# Shaping a nanobody against a hydrogenase expression/formation protein

The surface covered by the binder was a largely helical patch, bordered by a loop, on a hydrogenase expression/formation protein from Betaproteobacteria. The binder was a 126-residue nanobody. All structures here were computed, and every effect on binding was judged from a predicted interface rather than measured.

Target sequence: MPDDLDEREAPLVRRLATLHGCAWVDGASHDDFVARAGDQVLFFTGDTVRFPECLDVAVVLPELQRAFPGRFGVGVVRRGDEDAIARRWGSQRWPSLVFVRDGQYVGTLSGMMDWTDYLARVAALLDTPASRPPIPLMGAQSASACH

Starting nanobody: EVQLLESGGGLVQAGDSLRLSCAASGRISDIILNGWFRQAPGKEREFVAAILALSGSTYYADSVKGRFTISRDNAKNTVYLQMNSLKPEDTAIYYCAADKRFFVSLHSRPESWKYWGQGTQVTVSS

Predicted complex (target, then binder):
Amino acid sequence: MPDDLDEREAPLVRRLATLHGCAWVDGASHDDFVARAGDQVLFFTGDTVRFPECLDVAVVLPELQRAFPGRFGVGVVRRGDEDAIARRWGSQRWPSLVFVRDGQYVGTLSGMMDWTDYLARVAALLDTPASRPPIPLMGAQSASACH
Amino acid sequence: EVQLLESGGGLVQAGDSLRLSCAASGRISDIILNGWFRQAPGKEREFVAAILALSGSTYYADSVKGRFTISRDNAKNTVYLQMNSLKPEDTAIYYCAADKRFFVSLHSRPESWKYWGQGTQVTVSS
């Protein structure tokens, strides 16, 4: 990974990559990251001024890695590519953790919660069958049960 | 119910050291975050330090980095704050705090932490 620092990426977020085995994910690396076998988690931080709780999620992620060792990889989305990558997964709320399995959407966790709730929610997502992310409303085609 | 009890406050001179203790009792099994806050007269309660119960990772306010050390003795259910190189501006009531959530951000607010001790006075004379 190049040493191109984005000033908008807080030190606590950078520590995920330098100290906790998380990958940086940008537009060029996204497809390879989500295609990795097993469960992968994309971390969308957002702007730290607008979404200050992203720093608390950055602290929670290494603890989740320890609670579920070897169960998922973590990709921290670069601020410059965050909007484009978030659109691919239907993520509209920051900070968020988007769970992907073998390239398919599993689910999203947004916001802060109690530690025991994090454990329960992550355990449930690791057991949930994969699904596709929500599609934009204007592009949605209802099949309608008019049949 | 979680109960927190601080001790170790006092009057010291600038440059001195003090060690504060926070003993926890009650239903503490779900506590994953321990911390210290302080409040000087006429000022808002401010974050000082935090420690994660599982990993032992520590976090500090910029004003105390390199001088203060938070630690935890799991056998005694006690959290410590070692305060070295004390300055008059460190004078405050020090509160220990705990929570089931992580609040080690720049925007961590005292109102978000659930469990609090009664506070212990630290006074640093010049």

Residues are numbered sequentially along each chain, not by an antibody scheme. Each mutant was built on the best design so far, the incumbent, and compared with it. The starting nanobody had no reliable placement on the target, so no contacts could be assigned to its residues.

## The binder's CDR2 and CDR3 loops

The first mutant changed Leu54 to Met, a more flexible hydrophobic residue, in CDR2. Interaction with the target was predicted to be unaffected. The placement remained uncertain, and the starting design stayed the incumbent.

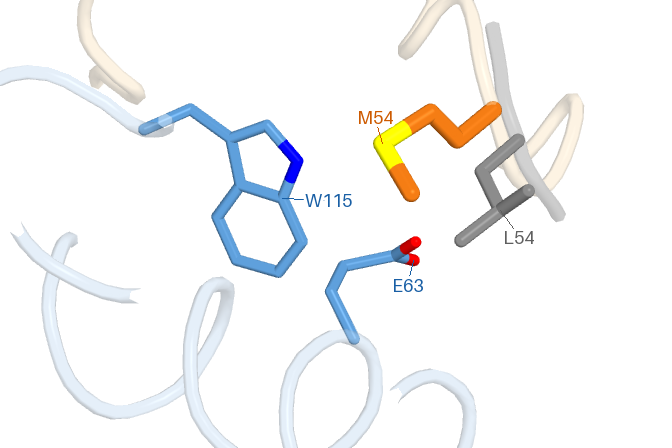
Leu54 to Met near target Glu63 and Trp115, with the old side chain in gray, the new one in orange and target residues in blue. Each close-up shows one of several predicted models, with close polar atoms joined by dashes; the text follows the consensus of the predictions, so the two can differ.

The next swap, Leu54 to Ile, moved the side chain's branch closer to the backbone. The result was parity in predicted affinity, again without a dependable pose.

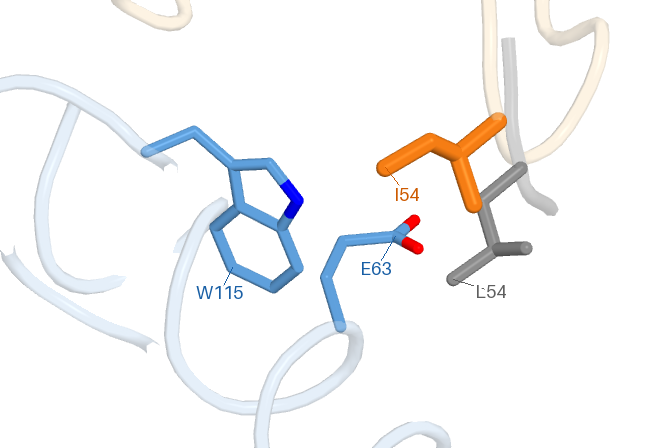
Leu54 to Ile, with target Glu63 and Trp115.

In CDR3, His107 to Ala removed an imidazole ring. The modelled interface bound no differently. Ala107 made no consistent contact with the target, and the swap was not kept.

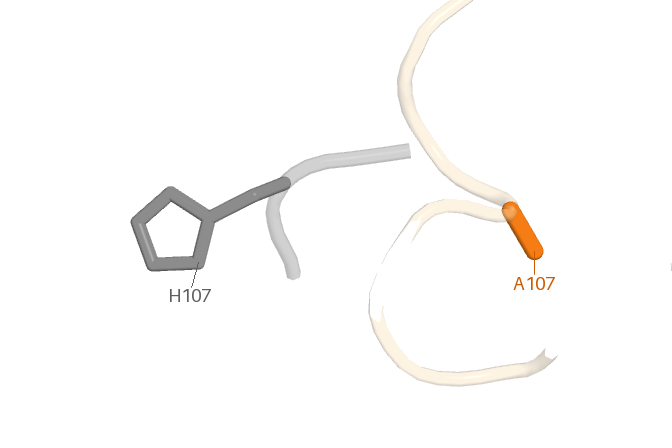
His107 to Ala, with the old binder superposed on the new pose and no target residue near enough to show.

Arg101 to Gln took a positive charge out of the same loop. Predicted interaction was unaffected, and the pose was too uncertain to reveal a role for either side chain.

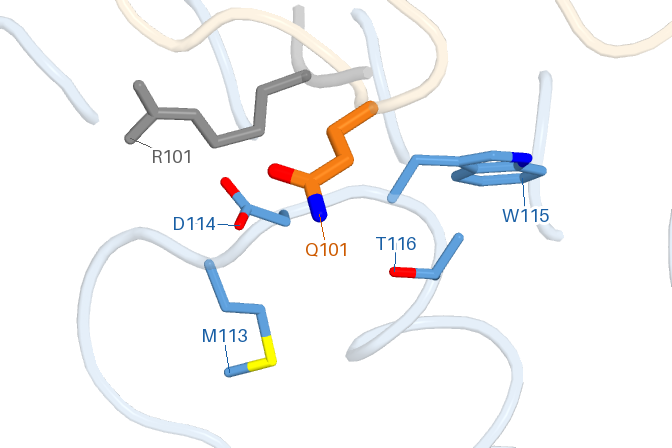
Arg101 to Gln, with target Met113, Asp114, Trp115 and Thr116.

Ser105 to Phe, also in CDR3, replaced a small hydroxyl side chain with an aromatic ring. Computed affinity stayed at parity, and the added bulk did not settle the binder's position.

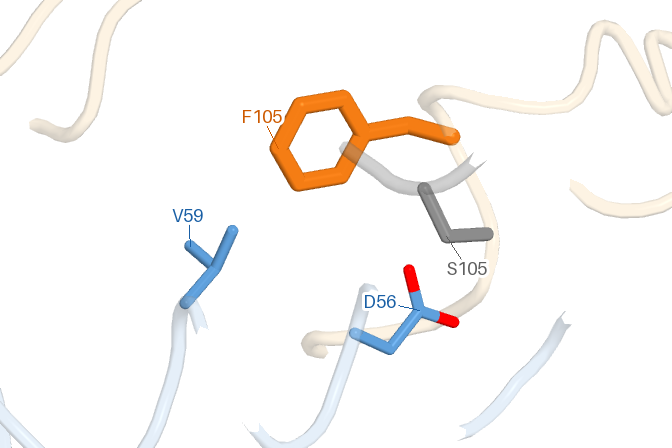
Ser105 to Phe near target Asp56 and Val59, with the old binder superposed on the new pose.

Back in CDR2, Leu54 to His introduced a polar ring. This interface was also predicted to bind no differently and remained unresolved. With Met, Ile and His all equivalent to Leu, position 54 was probably not what limited the starting design.

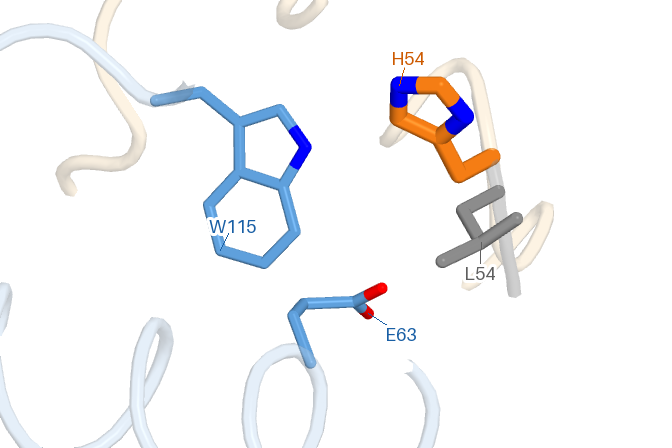
Leu54 to His, with target Glu63 and Trp115.

## CDR1 and its neighbouring loops

One mutant paired Ile32 to Thr in CDR1 with Phe102 to Trp in CDR3, making the former site more polar and the latter bulkier. Interaction was predicted to be disfavoured, and both swaps were dropped. Without a trustworthy pose, contacts could not explain the loss, nor could either swap be singled out.

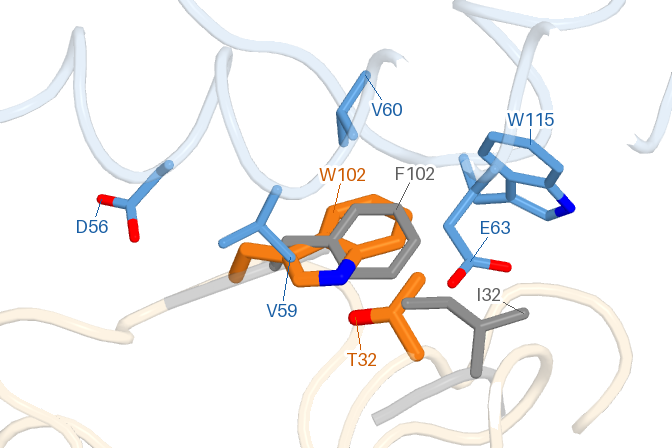
Ile32 to Thr and Phe102 to Trp, with target Asp56, Val59, Val60, Glu63 and Trp115.

Leu33 to Ile and Asn34 to Met were then made together at the end of CDR1. They gave parity in predicted affinity. Neither new side chain touched the target persistently, which may explain their lack of effect.

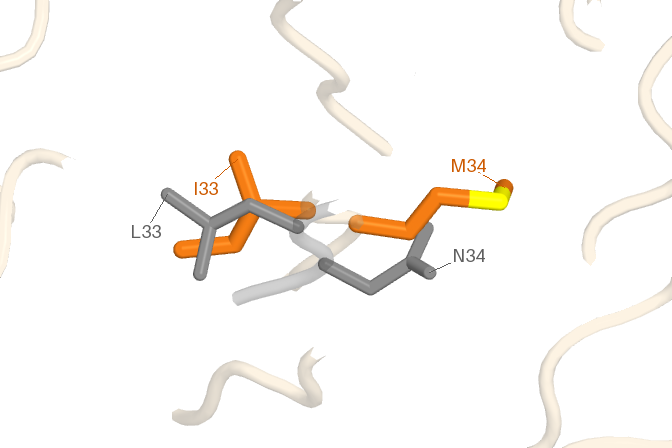
Leu33 to Ile and Asn34 to Met, with no target residue close enough to draw.

Ser57 to Gly removed a side chain from CDR2. The computed interface bound no differently, and Gly57 had no lasting contact with the target.

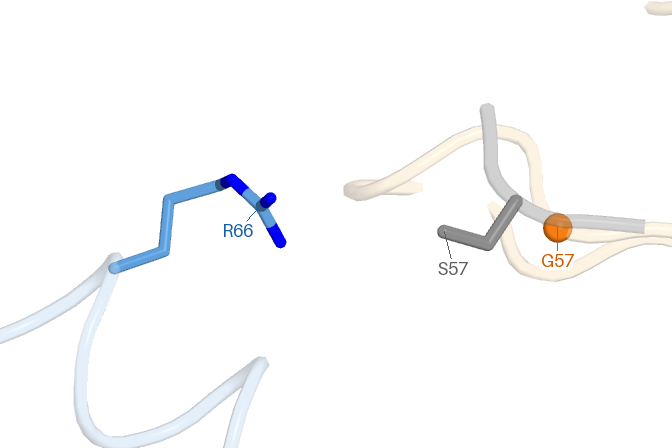
Ser57 to Gly, with target Arg66.

Ser105 to Ala removed only the hydroxyl from that CDR3 residue. Modelled interaction was unaffected. Ala105 rested against target Leu55, but this was not enough to displace the starting design.

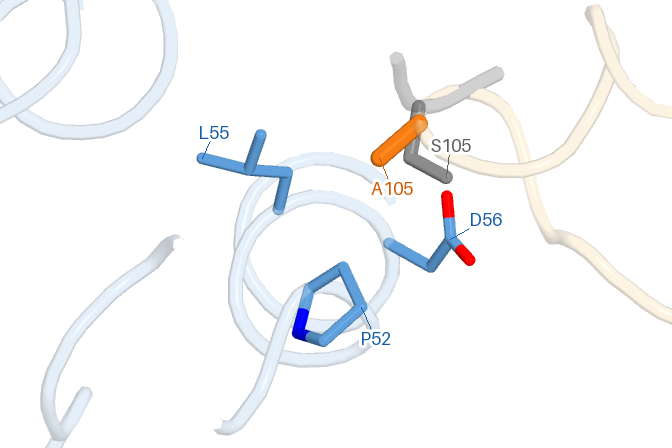
Ser105 to Ala, with target Pro52, Leu55 and Asp56.

Ile32 to Pro placed a backbone-constraining ring in CDR1, where the isoleucine still had no assignable partner. Predicted affinity showed a gain, and this mutant became the incumbent. Pro32 lay against target Trp115 in a pose that could now be interpreted. Proline stacks well on aromatic rings and restricts loop motion, and either property may have helped.

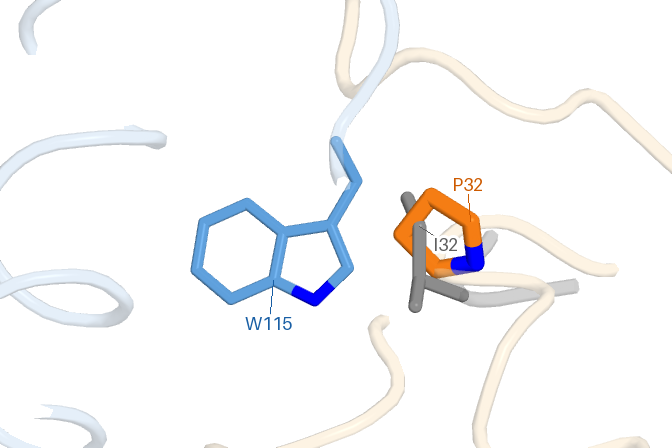
Ile32 to Pro, with target Trp115.

## The target helix bearing Asp56, Val59 and Glu63

In the Pro32 incumbent, the binder's Leu52 in CDR2 packed against target Val59. The next mutant changed Leu52 to Arg. Its interface was predicted to bind worse, and it was discarded. The pose became uncertain again, plausibly because a long, charged side chain suited the nonpolar valine poorly.

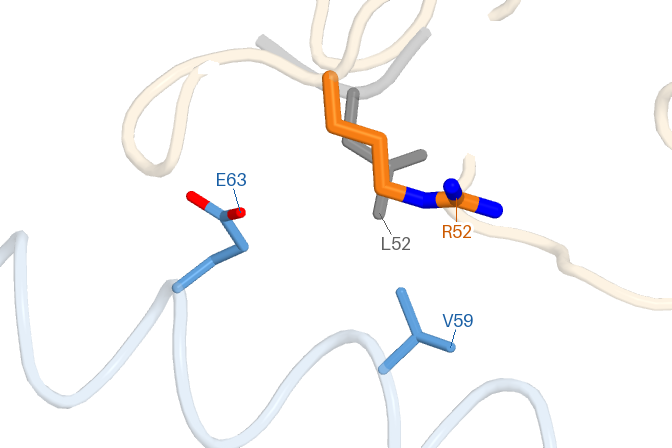
Leu52 to Arg, with target Val59 and Glu63.

Ser55 to Asn altered a CDR2 residue that hydrogen-bonded to target Glu63 through both backbone and side chain. Interaction was predicted to be strongly favoured, and the mutant became the incumbent. Yet Asn55 only grazed target Val59 and Glu63. The binder's Leu54 traded its backbone hydrogen bond to Glu63 for packing against that residue, and its Phe102 lost contact with target Trp115. These contacts did not explain so large a gain, although CDR2 may have found a more comfortable seat on the helix.

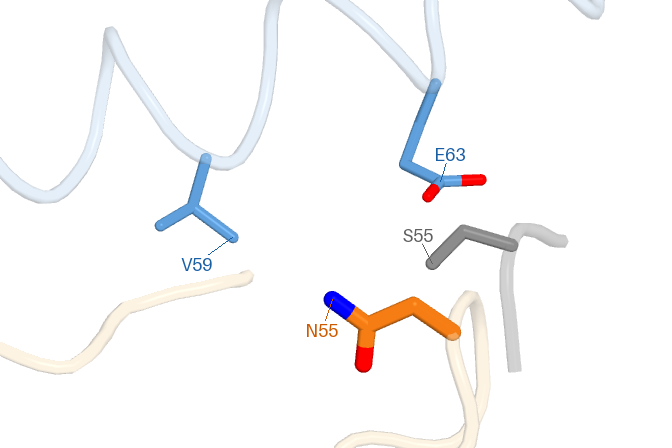
Ser55 to Asn, with target Val59 and Glu63.

Ser57 to Glu in CDR2 was next combined with Phe102 to Ile in CDR3. Ser57 had no stable partner, while Phe102 lay against target Val59, Val60 and Glu63. The pair brought a gain in predicted affinity and was carried forward. Glu57 formed a salt bridge with target Arg15. Ile102 kept both valines but contacted Trp115 instead of Glu63, and the binder's Asn55 now hydrogen-bonded to Glu63. Charge pairing and a better hydrophobic fit were both plausible causes, but this mutant could not separate them.

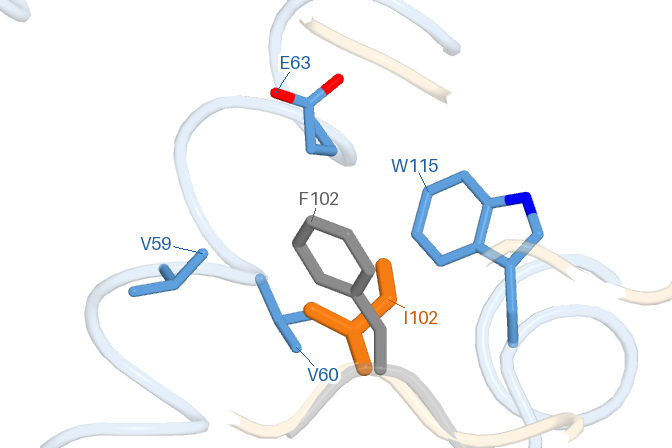
Phe102 to Ile, with target Val59, Val60, Glu63 and Trp115.

Ile102 to Phe was then paired with Ser105 to Thr. Ile102 had been packed against target Val59, Val60 and Trp115, while Ser105 touched target Pro52 and hydrogen-bonded to Asp56 through backbone and side chain. The interface was predicted to bind far worse, and the incumbent stood. Phe102 again contacted Glu63 in place of Trp115. Thr105 kept the hydrogen bonds but packed against target Leu55 and Asp56 rather than Pro52. The ring may have fitted less well, or the added methyl may have shifted CDR3; since both changed, neither could be blamed alone.

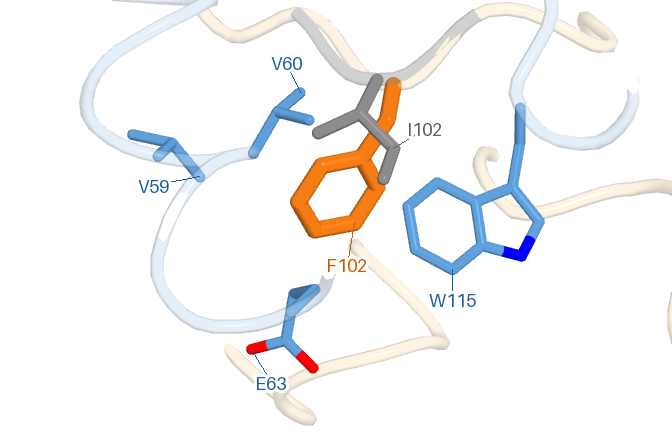
Ile102 to Phe, with target Val59, Val60, Glu63 and Trp115.

## The interface as a whole

The best design carried Ile32 to Pro, Ser55 to Asn, Ser57 to Glu and Phe102 to Ile. It was predicted to bind far better than the starting nanobody, with a confidently modelled interface.

Final nanobody: EVQLLESGGGLVQAGDSLRLSCAASGRISDIPLNGWFRQAPGKEREFVAAILALNGETYYADSVKGRFTISRDNAKNTVYLQMNSLKPEDTAIYYCAADKRIFVSLHSRPESWKYWGQGTQVTVSS

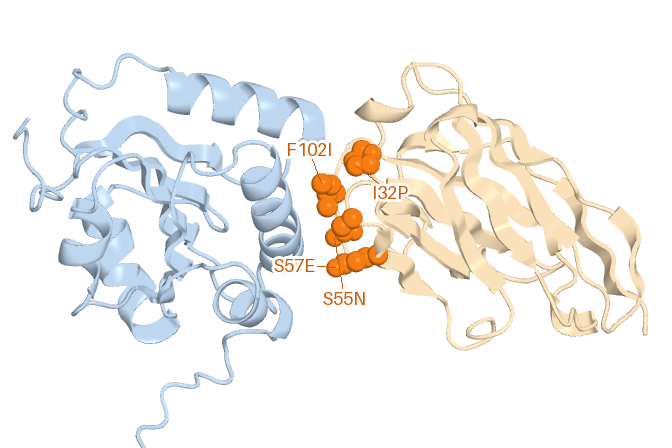
The final complex, with the target in pale blue, the binder in pale orange and side chains that differ from the start as orange spheres.

The predictions favoured a hydrophobic centre with polar partners around it. Target Trp115 was met by the binder's Pro32, Leu54 and Ile102. Compact aliphatic side chains covered the helix, with Ile102 on target Val59 and Val60, and Val104 on target Leu55 and Val59. Beside them, the binder's Phe103 rested on target Asp56.

Among the polar positions, the models favoured a small hydroxyl at binder position 105, which joined the backbone at 104 and 105 in bonding to target Asp56. They also favoured an amide at 55 facing target Glu63 and an acid at 57 facing target Arg15. Along the target's loop, the binder's Lys100 packed against Asp114 and made a backbone-to-backbone hydrogen bond with Trp115, while its Asp30 touched Thr116.

The clearest support was for Pro32 and Asn55, each introduced alone, whereas Glu57 and Ile102 were supported only as a pair. The predictions argued against arginine in place of the binder's Leu52, against Thr32 with Trp102, and most strongly against Phe102 with Thr105. Swaps that made no difference were all tested on the poorly placed starting design, so they did not show that those positions would tolerate change in the final interface.